A binder for this site has to cover greasy side chains without stranding the charged ones around them. The target, a phage tail tube assembly chaperone from Limosilactobacillus, presents a mostly helical surface where methionines and aromatic rings lie among lysine, arginine and glutamate residues.

The target sequence, which may be one domain of the protein, is: MEIYVKLFDKKFNVNVTNKVFRETMLAQKAFAEMNNTAGKSDAEIFDTSIAANKQAVNYLKDTLKLTKKQTDALDNMDFDETMSTANYVCYRAMGMSDEQIEAEKEKVAEDPKK

The starting design, an 87-residue minibinder, is: SSLFELRPELANLAVSIVSKLTKELGVTDPEDIDDLHVEIIRLSWQYGMAAAEAGDDSEEAQNKTRKDFSEDAIELFKKLVEEINAQ

The two are predicted to dock like this:
């Protein structure tokens, strides 16, 4: 499938192989672990956030087949934007269309509480 | 909340279920634990897709989705562990 990635202002051709599918699931695991802070020490929270960011960077590199230059550029990009981009690619890899993602975001925007 | 928020909530629930059940059932091989995460998180996505297709954004429907997912996730996890132990 072809996807536009705003972070790079480029279109990428993504082939959802068994490897990409597994990496998508493990990226979702890492994001869930970062978001679940219950019962964790401060050190564990920092470590899971660092690990989740590393997982997101590796996921984008492998799934989008980033060049070394693009991969190195991620070091200078915003953390939250990097994480949201990786999550967007996960959603597309799992079969959500841009229209489906946008429709769900519009519901959140209409009820912006929290 | 919304169906967009439900997907990450189901993924969080999947990770919590795997964490709890790996400890209870004594699964220690890191590769097996990763495989279990992949399958239970896959199930969470199937439930998220079904919820989106149904279009019912009510709190009651979302609670039912979380409950049904949790019950199926626990059953699937135990089946997969039995398959691991049968190898």

All structures and outcomes here come from computed predictions of the interface, not from measured affinities. Each trial mutates the binder and is compared with the baseline, the best design so far.

Trial 1 makes the mutation W45I in the binder's second helix, where the tryptophan rests against target Y91, M94 and M96. The predicted loss is large, and the binder can no longer be placed reliably. Isoleucine is also hydrophobic, but it probably cannot replace a broad ring spanning a tyrosine and flexible methionines.

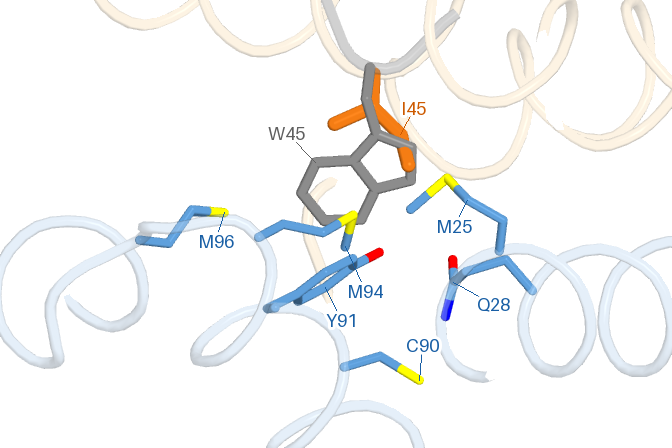
W45I, with the old side chain in gray, the new one in orange, and target residues including Y91, M94 and M96 in blue. Here and below, any dashes link polar atoms that lie close in one sampled model; a bond that most other predictions lack is treated as absent in the text.

Trial 2, D34I, replaces a second-helix aspartate that lies against target L26. The design ranks far lower. Isoleucine still touches L26, while binder V38 loses contact with target R22. Pairing isoleucine with leucine looks attractive, but it removes a negative charge near target R22 and K29, which may matter more.

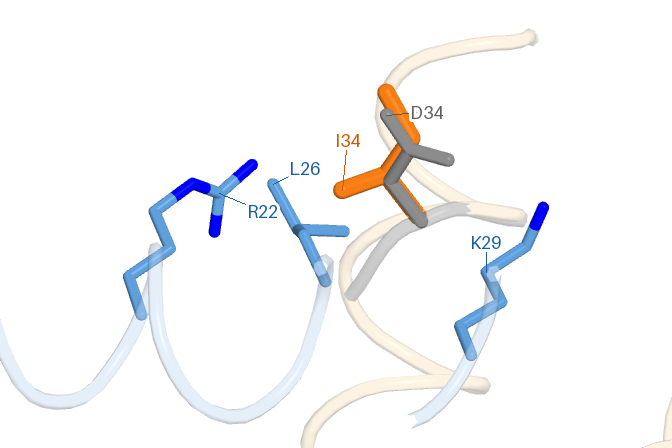
D34I beside target R22, L26 and K29.

Trial 3 tests D35Y at the next position, where the aspartate forms a salt bridge with target R22. This is predicted to diminish binding sharply. The tyrosine finds no lasting partner, so the likely cost is a charge pair given up for nothing in return.

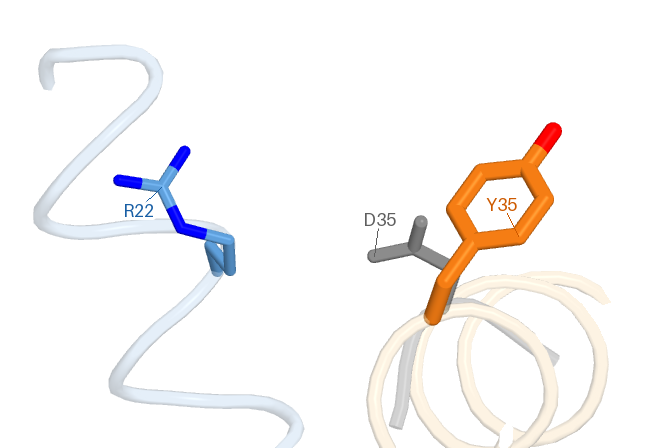
D35Y with target R22.

In trial 4, I41G removes a second-helix side chain that sits against target M25 and K29. The mutation is expected to hurt. Glycine only grazes M25 and no longer reaches K29. Lost packing is a plausible cause, and glycine's flexibility may also loosen the helix.

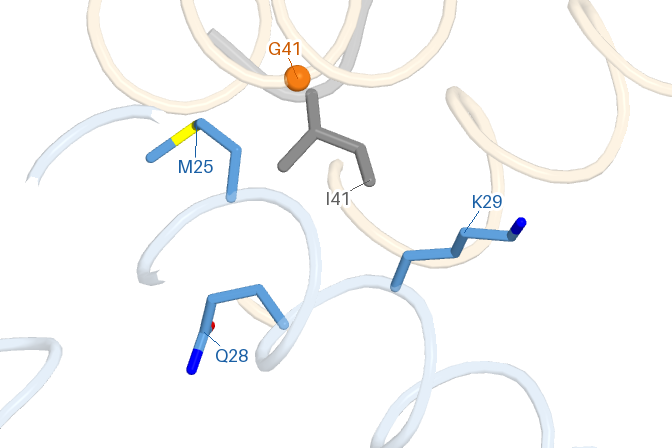
I41G near target M25, Q28 and K29.

Trial 5 turns to the first helix with R7V. The arginine leans on target Y91 and M96 and forms a salt bridge with E104. The change is predicted to be neutral and is not kept. Valine merely brushes target Q28 and Y91, and binder V15 loses target A32. However, binder S2 and L3 gain hydrogen bonds to target E104, and L3 meets target M96, which may offset the losses.

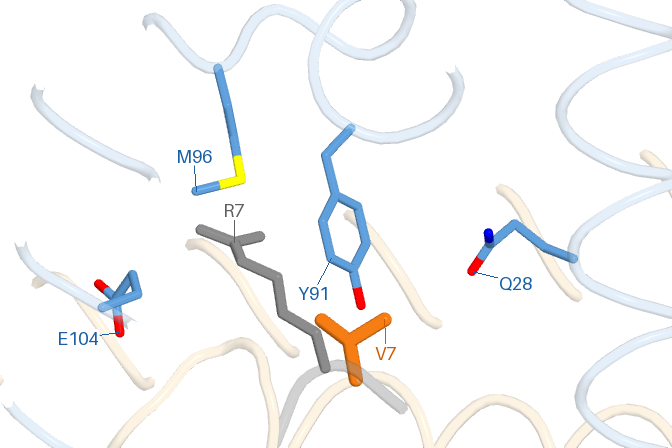
R7V among target Q28, Y91, M96 and E104.

Trial 6, V15Q, alters a first-helix valine in contact with target K29 and A32. It is predicted to be strongly deleterious, and no dependable arrangement of the complex emerges. An alanine and the carbon stem of a lysine offer a nonpolar surface, which probably suits compact valine better than longer, polar glutamine.

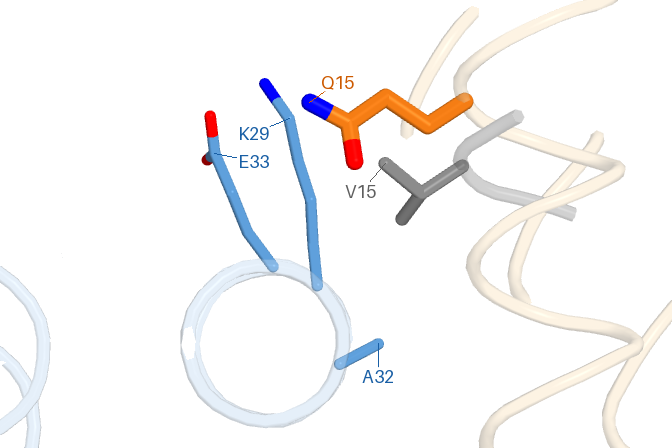
V15Q facing target K29, A32 and E33.

Trial 7 makes H37Q, at a second-helix histidine that also lies against target K29. The result is a large predicted loss, with the binder's position left uncertain. Glutamine can mimic some of histidine's hydrogen bonding but lacks its flat ring, so the ring's fit along the lysine may be what counts.

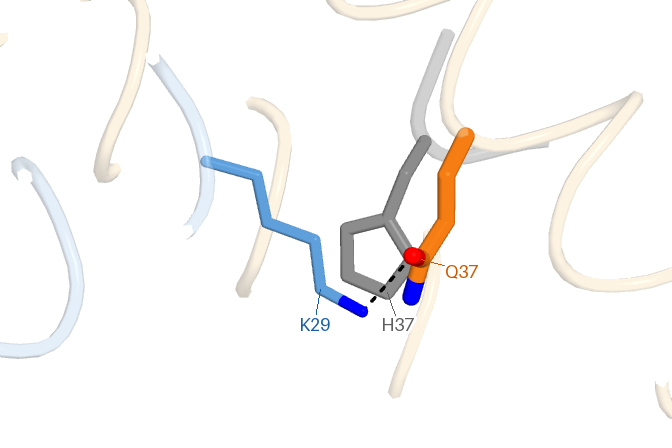
H37Q next to target K29.

Trial 8, I41V, shortens the isoleucine touching target M25 and K29 by one carbon. It ranks lower than the baseline. Valine keeps M25 but loses K29, and new contacts from binder F4 to target A103 and K107 apparently do not compensate. As with glycine, the side chain seems to need more reach.

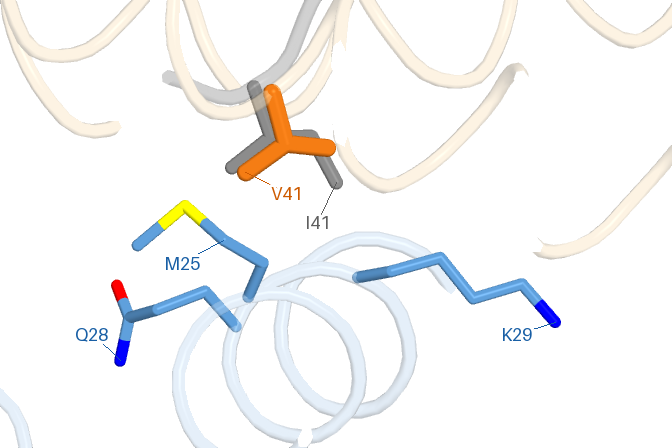
I41V with target M25, Q28 and K29.

Trial 9 returns to the aspartate paired with target R22, this time with D35F. The mutation is expected to hurt badly, and the modelled binder has no well-defined placement. Both aromatic replacements remove the carboxylate, which points to the salt bridge, although their bulk could also contribute.

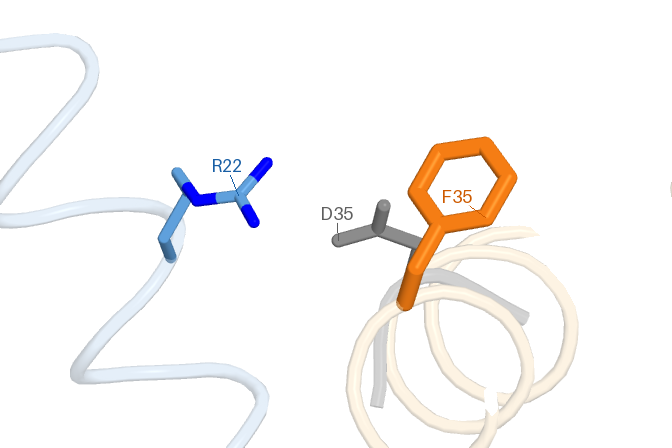
D35F beside target R22.

Trial 10, A11L, enlarges a first-helix alanine that only just reaches target A32. This is predicted to boost binding, and the design becomes the baseline. Leucine settles against target Q28 and A32, and the binder shifts, with its F4 gaining target K107 and its V15 losing A32. The larger side chain probably fills space that alanine leaves empty, while remaining well suited to a helix.

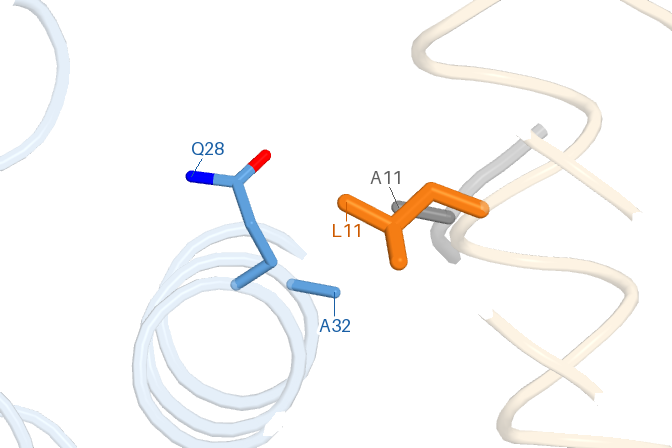
A11L with target Q28 and A32.

With A11L carried forward, trial 11 tests F4R. In this baseline, the first-helix phenylalanine touches target E104 and K107. The design ranks about the same, so F4 stays. Arginine makes a hydrogen bond to the backbone of target A103, perhaps an even exchange for the ring's contacts with this charged patch.

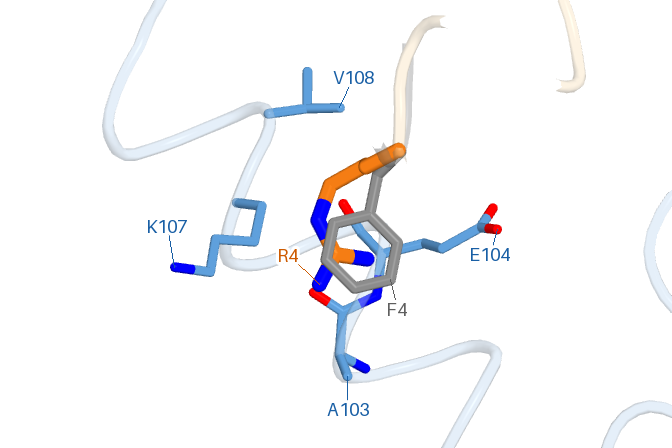
F4R near target A103, E104, K107 and V108.

Trial 12, I41E, puts a charge where isoleucine meets target M25 and K29. It is predicted to be deleterious. Glutamate keeps both contacts, and binder D34 gains a salt bridge to K29, while binder L11 loses target A32. Reach alone seems insufficient: a carboxylate beside methionine probably pays a penalty for shedding water, even with a lysine nearby.

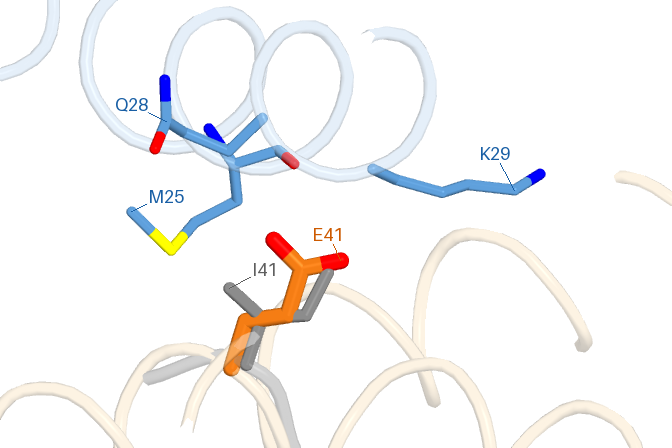
I41E against target M25, Q28 and K29.

Trial 13 makes V38M in the second helix, where valine nestles among target R22, M25 and L26. The design ranks far below the baseline and has no trustworthy docked position. Methionine preserves the nonpolar character, so the likely problem is shape, with a long chain replacing a short, branched one.

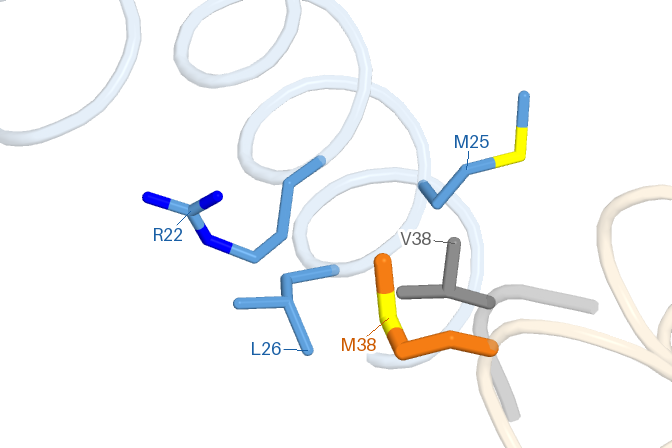
V38M among target R22, M25 and L26.

Trial 14, V38Y, puts a ring in place of that same valine between target R22, M25 and L26. Again the predicted loss is large, and the complex is poorly defined. Taken together, the methionine and tyrosine results suggest a snug space with little room for anything bigger.

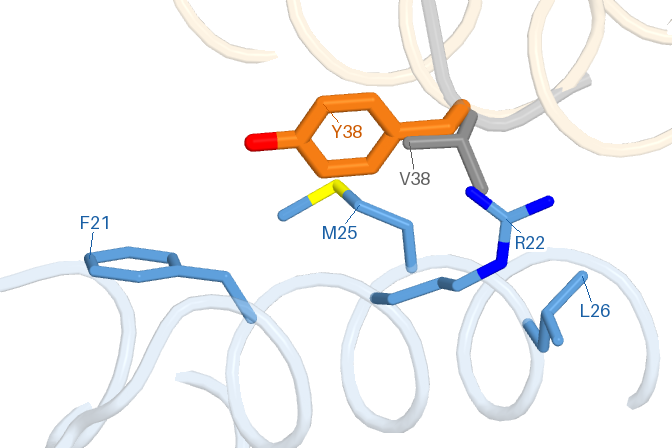
V38Y with target F21, R22, M25 and L26.

Trial 15 tests I41Y at the isoleucine spanning target M25 and K29. It is predicted to diminish binding severely, leaving no convincing fit between the proteins. Tyrosine is probably too bulky. With glycine and valine apparently too short and glutamate too polar, this position seems to select for both size and hydrophobicity.

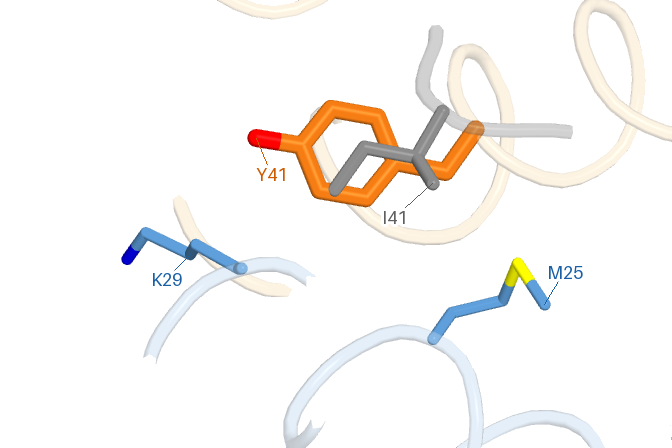
I41Y beside target M25 and K29.

Trial 16, R7S, replaces an arginine whose contact in this baseline is the salt bridge to target E104. The mutation is predicted to be beneficial and joins A11L in the baseline. Serine itself makes no persistent contact. Instead, binder S2 forms hydrogen bonds to the backbone and side chain of E104 and takes over target K107 from binder F4.

Removing the arginine may let the binder's N-terminus approach E104. R7V draws in the same segment without a predicted gain, but that trial lacks A11L, so the difference could reflect either the side chain or the background.

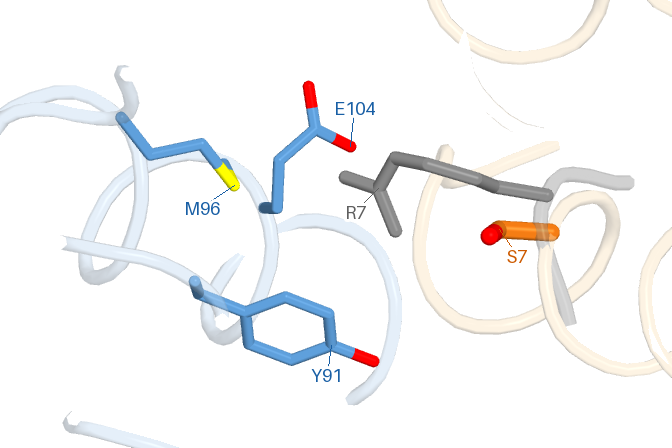
R7S near target Y91, M96 and E104.

Trial 17, L11G, strips away the leucine resting on target Q28 and A32. This is expected to hurt greatly. Glycine retains only a glancing contact with A32. The result supports the idea that filling this space matters, though a less stable helix may add to the cost.

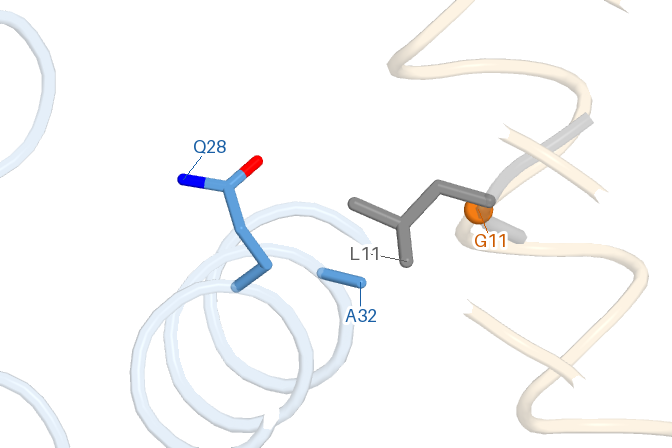
L11G facing target Q28 and A32.

Trial 18 makes F4V. In the current baseline, the phenylalanine is surrounded by target Y91, M96, I101, E104 and K105. The design ranks far lower. The binder shifts, leaving valine against K105 with its backbone hydrogen-bonded to target N87 and Y91, and binder S2 loses its hold on target E104 and K107. The ring probably now anchors the N-terminal segment. The neutral F4R result comes from a baseline where the ring is less enclosed, so tolerance there need not carry over.

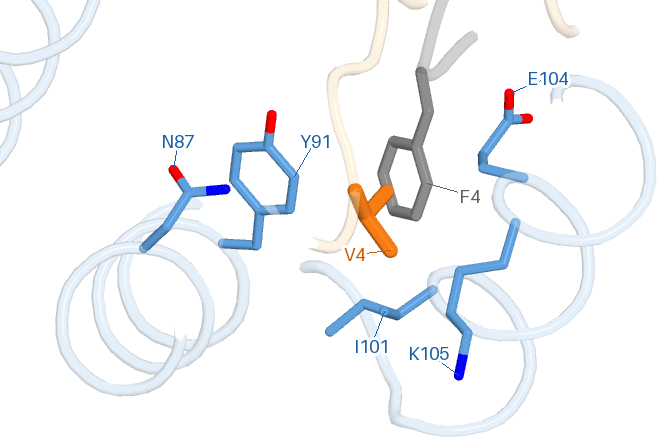
F4V, with the old binder laid onto the new pose, among target N87, Y91, I101, E104 and K105.

Trial 19, P30K, changes a second-helix proline that has no consistent contact with the target. It is predicted to be neutral, and the baseline stands. The lysine finds no partner either, presumably because the position lies too far from the interface.

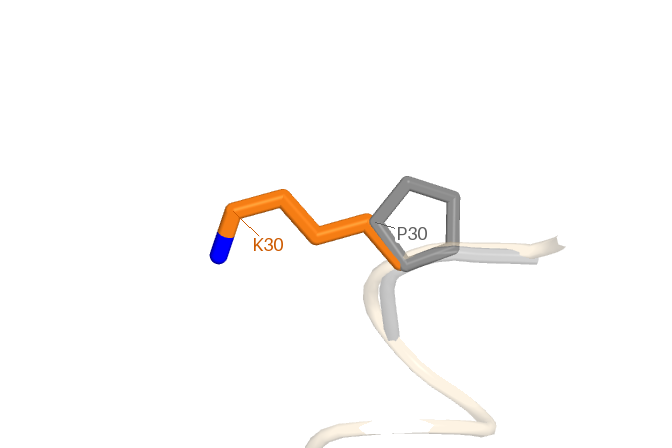
P30K, with no target residue close enough to be drawn.

The best design overall carries A11L and R7S. It ranks far higher than the starting design, and its interface is predicted with confidence.

Its sequence is: SSLFELSPELLNLAVSIVSKLTKELGVTDPEDIDDLHVEIIRLSWQYGMAAAEAGDDSEEAQNKTRKDFSEDAIELFKKLVEEINAQ

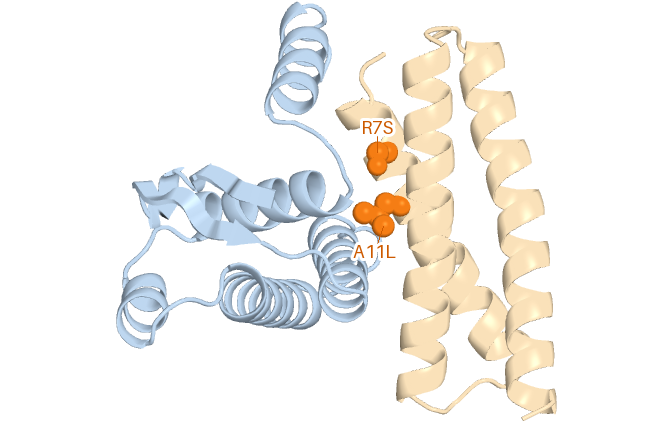
The whole final complex, with the target in pale blue, the binder in pale orange, and the side chains changed by A11L and R7S as orange spheres.

On the binder's second helix, the predictions favor closely fitted side chains: a broad aromatic W45 against target Y91, M94 and M96, a medium-sized nonpolar I41 across target M25 and K29, and a compact V38 among target R22, M25 and L26. Beside these, they favor the H37 ring on target K29, an acidic D35 paired with target R22, and aspartate over isoleucine at binder position 34. Binder R42 touches target F21 but is untested.

On the first helix, the predictions favor leucine at position 11 to cover target Q28 and A32, valine at 15 against target K29, and phenylalanine at 4 in the patch around target Y91, M96 and I101. With L11 present, they prefer serine at 7, which appears to leave target E104 free for binder S2. They argue against extra bulk at binder positions 38 and 41, smaller side chains at 4, 11, 41 and 45, polar replacements at 15 and 41, and exchanging the aspartates at 34 and 35 for hydrophobic residues.